# Mutating a nanobody against gamma-glutamylcyclotransferase

The target is gamma-glutamylcyclotransferase from Acidimicrobiales.

Target sequence: MPPLFVYGTLMPGHLRWAVLEPHAVGWRPAAVEGRTYDSGRGWPAAVFAPGDDLVRGWAVDLDPDVADVVLAHLDEVEGVDAGLFRRVEVALLGGEPVVAYEWASATGDMVAIDAWDGTDEA

Starting nanobody, numbered sequentially along the chain: QVQLVESGGGLVQPGGSLRLSCAASGFSFAWYTMNWVRQPPGKGLEWVSGISPDGSRTTYADSVEGRFTIIRDNDKKMVYLQMTSLKTEDTAVYYCARENPHGPPYEPDGLDVEGQGTQVTVSS

Predicted structure:
Amino acid sequence: MPPLFVYGTLMPGHLRWAVLEPHAVGWRPAAVEGRTYDSGRGWPAAVFAPGDDLVRGWAVDLDPDVADVVLAHLDEVEGVDAGLFRRVEVALLGGEPVVAYEWASATGDMVAIDAWDGTDEA
Amino acid sequence: QVQLVESGGGLVQPGGSLRLSCAASGFSFAWYTMNWVRQPPGKGLEWVSGISPDGSRTTYADSVEGRFTIIRDNDKKMVYLQMTSLKTEDTAVYYCARENPHGPPYEPDGLDVEGQGTQVTVSS
């Protein structure tokens, strides 16, 4: 089971980490080629693509006994069926495959950023 | 399929207290920020309070901060609003709302309001 790559509100220290952490057996800083956008609504969105820009985040190893259930909850929260995010397999720097949620809609009103370091509202 | 059922409203005098309850079903409750919104007579919805998925972070509208407390119980899939020092301005129908994870924060347009609400009337 590839790690889950998170770059927004699911990262350690952010709004949704506490729902992910009980299912995580390890996590480490990581990056994937692509661009991160600030939605202006308190969450980031990434588009993964080869190039000089990086999406910075964390690779999270999920407990294999529950990984499919966790991904099903994340598909719901990320609006996969509504076409907001899509679940993709991409590579970290260095080639390790990971699962991630890529923005699947237009980016027109979003601002490109280097990394998500904003305060998540709660 | 998403269901939110509010209860606990009633008639109270200024300075009184009430505790509102919200029972949730039909979605992954522990994975969402939950909120209270209210609709005063003749007005639109206004956001009141929010609570993070694990309950560790709470937020409040300025008009209620210090008087209201939001609480959740993920095992029971419940959200509560403990209201104290009630004012006539708090008179409203109160709704429990699930966040839209991709909507604007701290406002009704970013929330899924599904229930019938519960009436709170503060009157002497």
């Amino acid at each position: 089971m590839p790690p889950l790559f998170v770059y927004g509100t699911l990262m350690p220290g952010h709004l949704r980490w506490a729902v992910l952490e009980p299912h995580a057996v390890g996590w480490r800083p990581a990056a994937v080629e692509g661009r991160t956008y600030d939605s202006g609504r308190g969450w980031p969105a990434a588009v993964f693509a080869p190039g000089d820009d990086l999406v910075r985040g964390w690779a999270v190893d999920l407990d294999p006994d529950v990984a499919d259930v966790v991904l099903a909850h994340l598909d719901e929260v990320e609006g996969v069926d509504a076409g907001l995010f899509r679940r993709v397999e991409v590579a970290l720097l260095g080639g390790e495959p990971v699962v991630a949620y890529e923005w699947a809609s237009a980016t027109g009103d979003m601002v490109a950023i280097d990394a998500w370091d904003g305060t998540d509202e709660a | 399929q998403v269901q939110l059922v509010e209860s606990g409203g009633g008639l109270v005098q200024p300075g009184g207290s009430l505790r509102l309850s919200c029972a949730a079903s039909g979605f992954s409750f522990a994975w969402y920020t939950m909120n209270w919104v209210r609709q005063p007579p003749g007005k639109g919805l206004e956001w009141v309070s929010g609570i993070s998925p694990d309950g560790s972070r709470t937020t409040y509208a300025d008009s209620v901060e210090g008087r209201f407390t939001i609480i959740r119980d993920n095992d029971k899939k419940m959200v509560y609003l403990q209201m104290t020092s009630l004012k006539t301005e708090d008179t409203a129908v109160y709704y429990c709302a699930r966040e839209n994870p991709h909507g604007p924060p701290y406002e009704p347009d970013g929330l899924d309001v599904e229930g019938q609400g519960t009436q709170v009337t503060v009157s002497s």

All structures and binding outcomes here are computed predictions, untested by experiment.

## E99->D

The first mutant shortens the nanobody's E99, which forms a salt bridge with target R16. This is predicted to destabilize the complex severely, so the starting design remains the baseline. No reliable binding pose emerges. Aspartate keeps the charge but is one carbon shorter, which suggests that reach matters here.

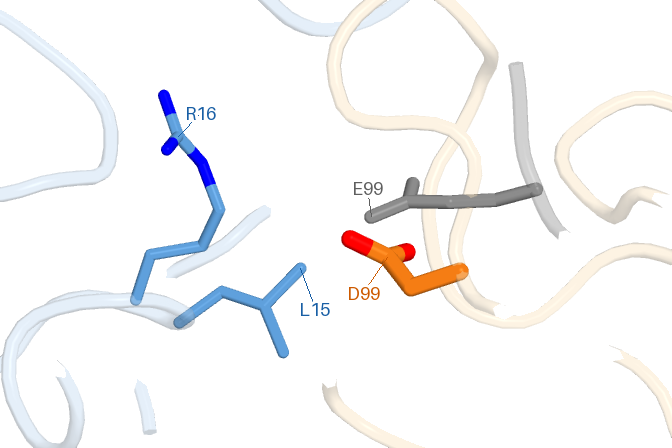
E99->D near target L15 and R16, with the old side chain gray, the new one orange and target residues blue. In every panel, a dashed line is a polar contact in that particular model; the text follows the consensus of the predictions, so the two can differ.

## W31->Y

The binder's W31 lies against target V19, H73 and L74 and makes a backbone hydrogen bond to R16. Tyrosine is predicted to be advantageous, and it enters the baseline. It keeps those contacts and adds target V77, so the slimmer ring may fit this largely hydrophobic, helical patch better.

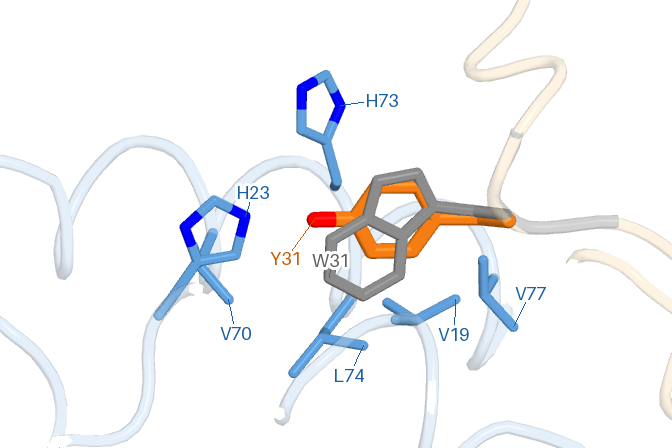
W31->Y among target V19, H23, V70, H73, L74 and V77.

## T33->L and P105->L

Binder T33 only grazes target L15 and R16, and binder P105 only brushes target R41. Changing both to leucine is expected to help, and both are carried forward.

Each leucine settles against target L15, although binder P53 loses that contact and Y31 loses its backbone bond to target R16. Better burial of L15 is a plausible reason, but this mutant cannot divide the credit.

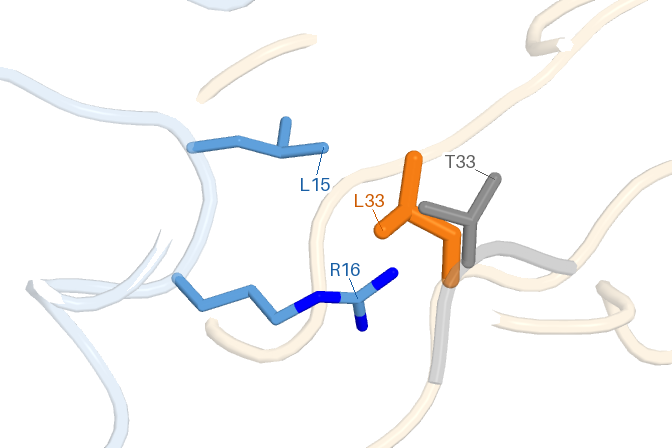
T33->L beside target L15 and R16.

## P104->R

Binder P104 makes only glancing contact with target R41. Arginine is predicted to be tolerated without a clear gain, so proline stays. The new side chain hydrogen-bonds to the backbone of target G40 and rests on R41, but repulsion between the two arginines may cancel the benefit.

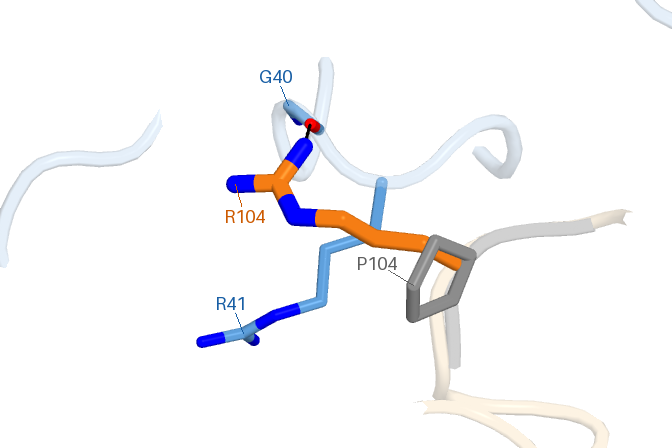
P104->R beside target G40 and R41.

## Y31->W and L33->T

This mutant restores two starting residues, replacing Y31, which contacts target V19, H73, L74 and V77, and L33, which contacts target L15. The pair is expected to hurt and is dropped.

Tryptophan trades target V77 for V70, while threonine hardly reaches L15. The result agrees with the earlier preference for tyrosine, but leaves the contribution of L33 unresolved.

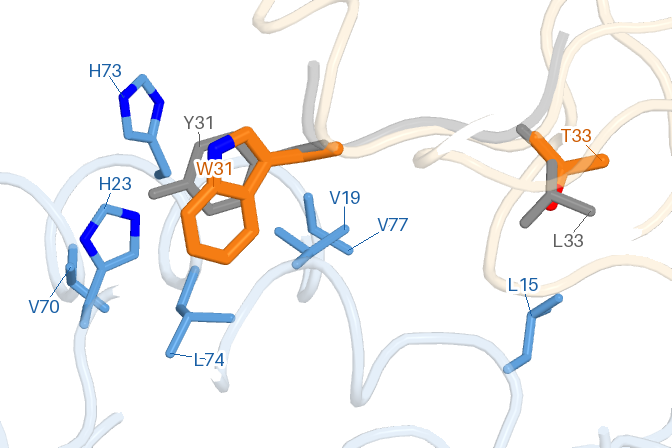
Y31->W and L33->T with target L15, V19, H23, V70, H73, L74 and V77.

## S28->N

The binder's S28 hydrogen-bonds to target H73 and E76, with an additional backbone bond to E76. Asparagine is predicted to be very damaging. It still bonds to both residues, but the backbone bond disappears and binder Y32 no longer rests on E76. The longer side chain probably disturbs a close fit against the target helix.

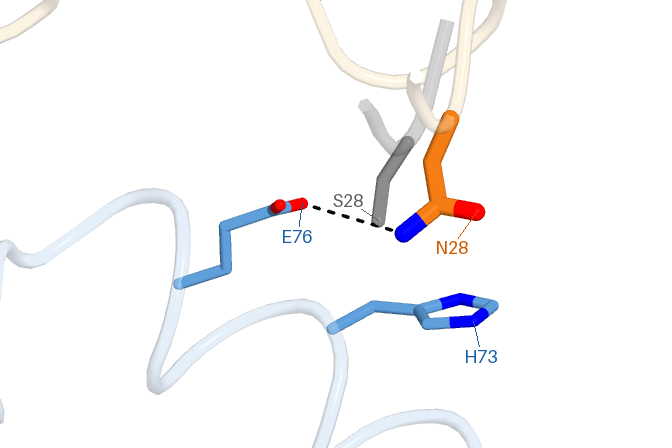
S28->N beside target H73 and E76.

## H102->R

Binder H102 nestles among target W43, E78, L84 and F85, with a hydrogen bond to E78 and a backbone bond to W43. Swapping in arginine is predicted to destabilize the complex.

Arginine gains a salt bridge with target E78 and a backbone bond to R41, but brings its positive charge near target R16. That repulsion, or the loss of a compact ring among aromatic neighbors, may outweigh the gains.

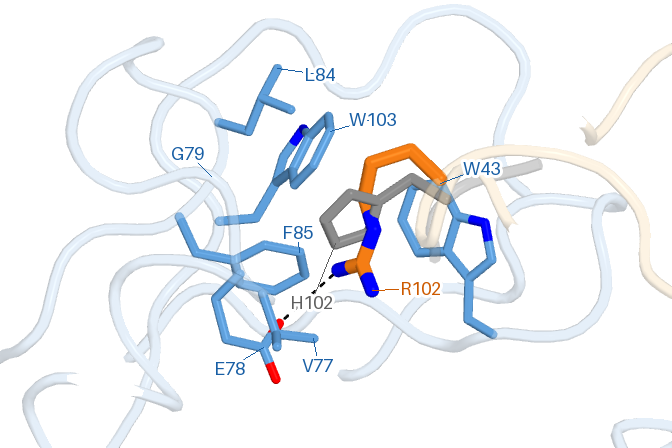
H102->R among target W43, V77, E78, G79, L84, F85 and W103.

## L105->P

Here binder L105, which leans on target L15, returns to proline. The reversal is expected to hurt, so leucine stays. Proline gives up L15 and merely skims target R41. With L33 unchanged, this shows that L105 makes its own contribution to the prediction, probably through hydrophobic contact or a less constrained backbone.

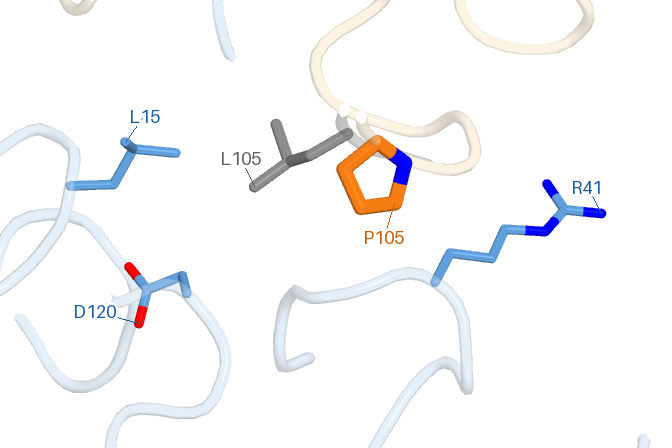
L105->P near target L15, R41 and D120.

## Y32->R

The binder's Y32 covers target E76 and V77 and hydrogen-bonds to E76. Arginine here is predicted to be damaging. It forms a salt bridge with E76 but loses the ring's packing. Binder P101 also shifts from target V77 to G79, and L105 leaves target L15. A charge pair seems a poor substitute for the aromatic surface.

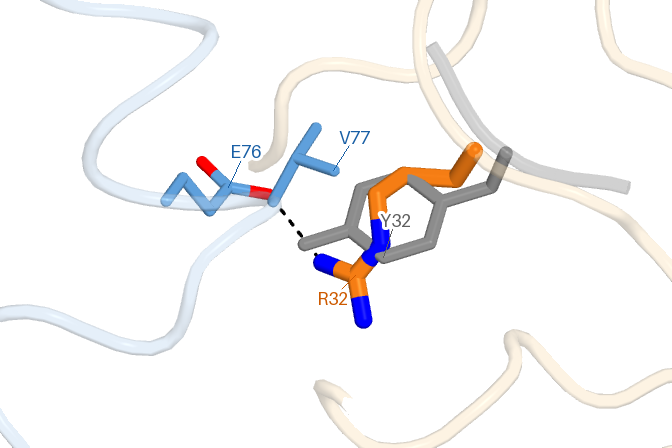
Y32->R beside target E76 and V77.

## S28->G and P101->Y

This mutant changes binder S28, hydrogen-bonded to target H73 and E76, along with P101, which sits on target V77. Together they are predicted to destabilize the complex greatly.

Glycine loses the serine's bonds. Tyrosine contacts target R16, V77 and E78 and bonds to R16 and W43, but binder H102 loses its hydrogen bond to E78. Either mutation, or both, could be responsible.

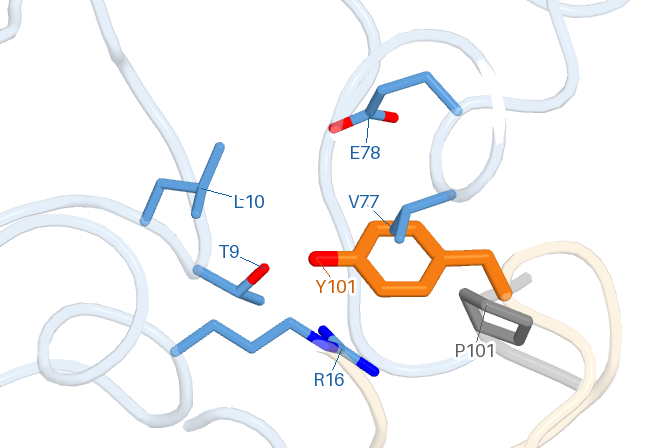
P101->Y among target T9, L10, R16, V77 and E78.

## P101->F

Now binder P101, resting on target V77, changes alone. Phenylalanine is expected to hurt badly. It still touches V77, and binder L105 loses target L15, which hardly explains so large an effect. Proline may be holding the loop in a shape that suits the target.

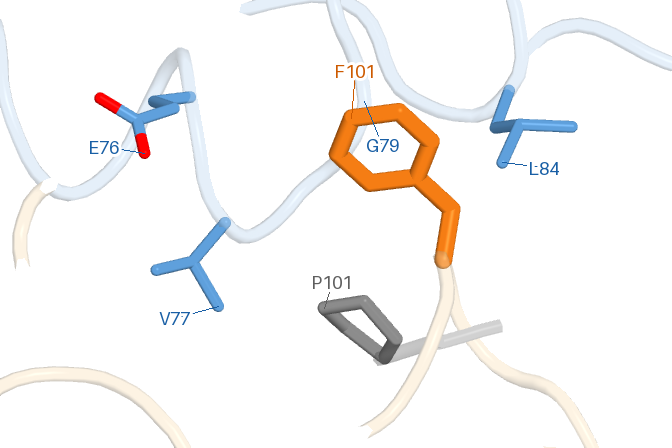
P101->F near target E76, V77, G79 and L84, with the old binder laid onto the new pose.

## Y31->S

Binder Y31 spans target V19, H73, L74 and V77. Serine is predicted to be severely damaging, and the model finds no convincing pose. It retains a hydroxyl but has no ring, so covering this patch appears to require a large side chain.

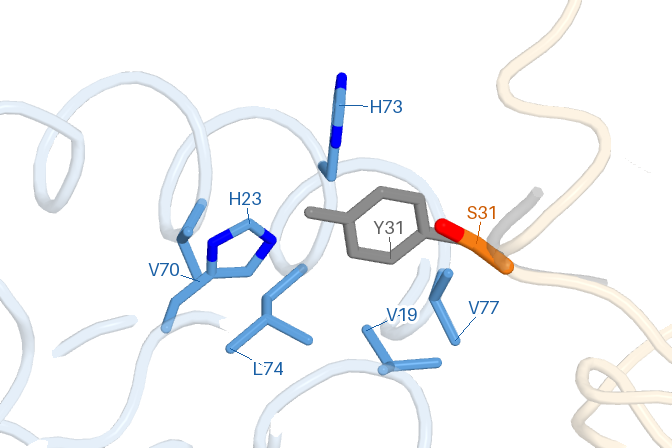
Y31->S with target V19, H23, V70, H73, L74 and V77.

## P53->F

In the baseline, binder P53 touches only target V19. Phenylalanine is predicted to stabilize the complex substantially, and this mutant becomes the baseline.

The ring reaches across target L15, R16 and V19. Elsewhere, binder G103 gains a backbone bond to target W43, while L105 bonds backbone to backbone with target R41 and touches G42. In exchange, binder D54 leaves target A18, and H102 loses its bonds to target W43 and E78. Fuller coverage around L15 and V19 probably drives the gain, perhaps aided by the resettled loop.

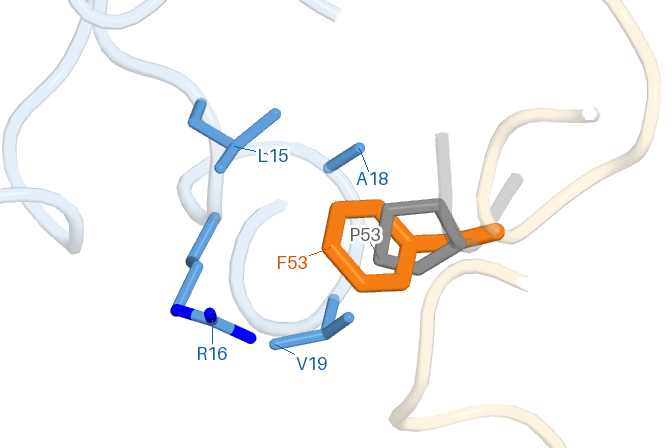
P53->F beside target L15, R16, A18 and V19.

## Y32->F

This mutation removes the hydroxyl of binder Y32, which hydrogen-bonds to target E76. The change is predicted to be tolerated, though with no clear benefit, and the baseline keeps tyrosine. Phenylalanine loses the bond but still covers target E76 and V77. Taken with the arginine mutant, this suggests that the ring matters more than the polar contact.

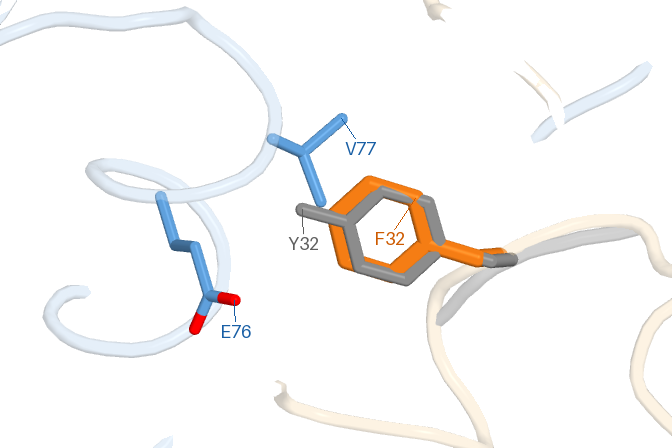
Y32->F beside target E76 and V77.

## P101->L

Leucine replaces binder P101 at its contact with target V77. This is expected to hurt greatly, and no dependable pose remains to inspect. As with phenylalanine, hydrophobicity is not enough, which points to proline's compact size or backbone constraint.

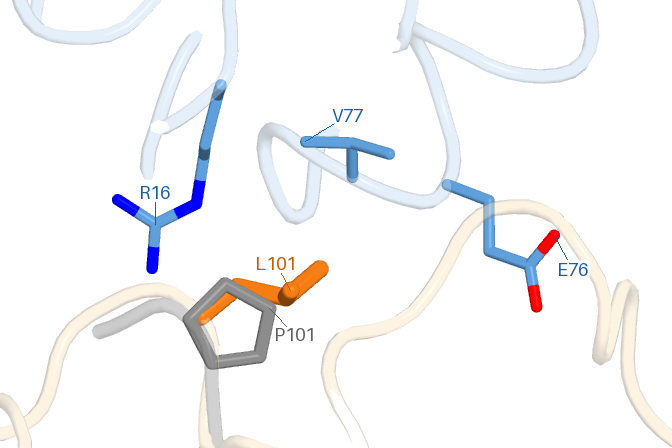
P101->L near target R16, E76 and V77.

## Y31->F and P101->W

Binder Y31 and P101 both touch target V77, and Y31 also covers V19, H73 and L74. The double mutant is predicted to be highly damaging.

Phenylalanine loses V77, while tryptophan spreads over target L10, R16, V77 and E78. Binder H102 regains its bonds to target W43 and E78, but binder G103 and L105 lose their backbone bonds and Y32 slips off target E76. Earlier mutants make the lost proline the likelier cause, although Y31->F is not tested alone.

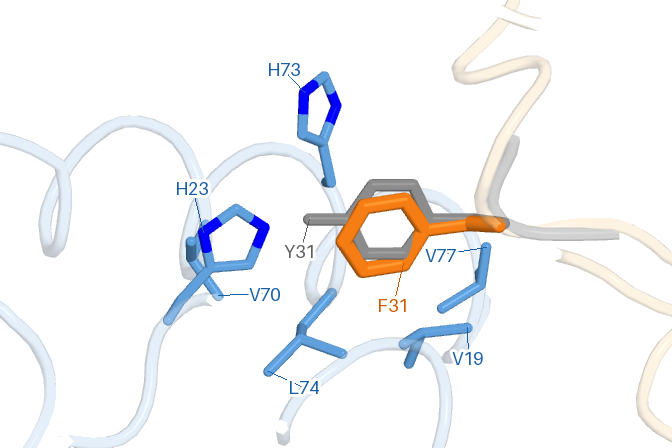
Y31->F among target V19, H23, V70, H73, L74 and V77.

## F27->K

The binder's F27 scarcely meets target E76. Lysine is predicted to destabilize the complex. It only brushes target H73, and neighboring binder S28 loses its backbone bond to E76. The phenylalanine may therefore work indirectly, by supporting the loop that presents S28.

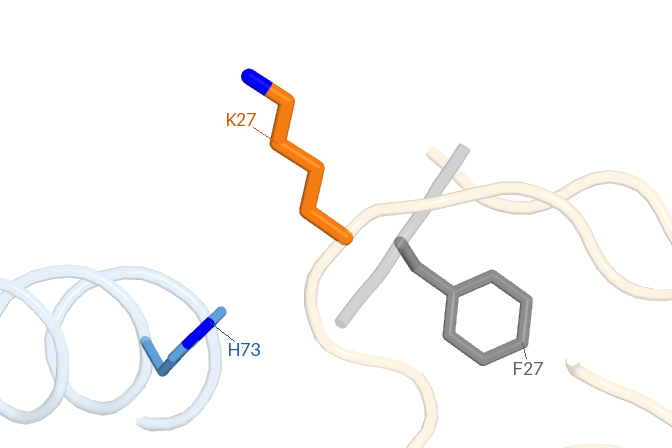
F27->K near target H73, with the old binder laid onto the new pose.

## Y106->G

Binder Y106 lightly touches target L15 and D120. Glycine is expected to make little difference and is not adopted. It has no lasting target contact. Binder H102 recovers its bonds to target W43 and E78, while R57 loses target A122. These shifts may balance out, or the tyrosine may simply contribute little.

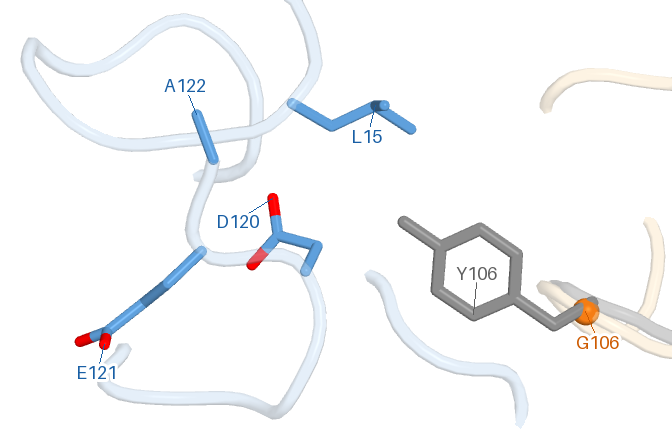
Y106->G near target L15, D120, E121 and A122.

## The final design: W31->Y, T33->L, P53->F and P105->L

The best design carries these four mutations and is predicted to form a much more stable complex than the starting nanobody, with a confidently modelled interface.

Final sequence: QVQLVESGGGLVQPGGSLRLSCAASGFSFAYYLMNWVRQPPGKGLEWVSGISFDGSRTTYADSVEGRFTIIRDNDKKMVYLQMTSLKTEDTAVYYCARENPHGPLYEPDGLDVEGQGTQVTVSS

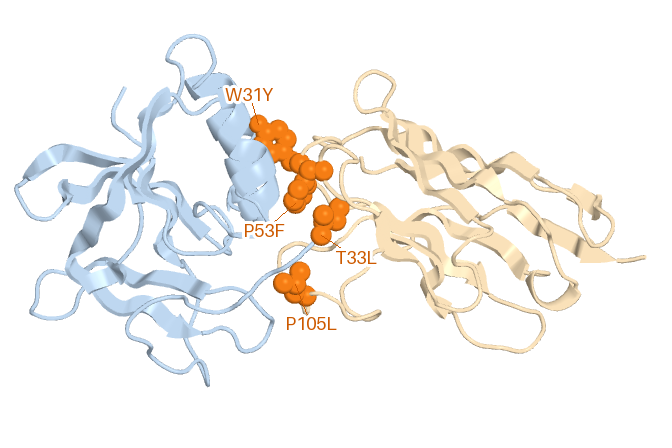
The final complex, with the target pale blue, the binder pale orange and the side chains that differ from the start as orange spheres.

## What this target wants from a binder

The predictions favor hydrophobic coverage of target L15, V19 and the helix carrying H73 to V77. On the binder, that means phenylalanine at 53, tyrosine at 31, leucine at 105 and either tyrosine or phenylalanine at 32. L33 also covers target L15, though its own value is unproven.

They also favor a precise fit around those contacts: a small serine at 28 for target H73 and E76, a glutamate at 99 long enough to reach target R16, and histidine at 102 against target W43, L84 and F85. Binder P101 and F27 are best kept, probably for loop shape, while positions 104 and 106 each tolerate the one substitution tried.

The changes to avoid are shortening E99, removing the ring at 31 or 32, and enlarging S28 or P101. The same goes for arginine at 32 or 102, where each mutant gains a salt bridge and is still predicted to weaken the complex.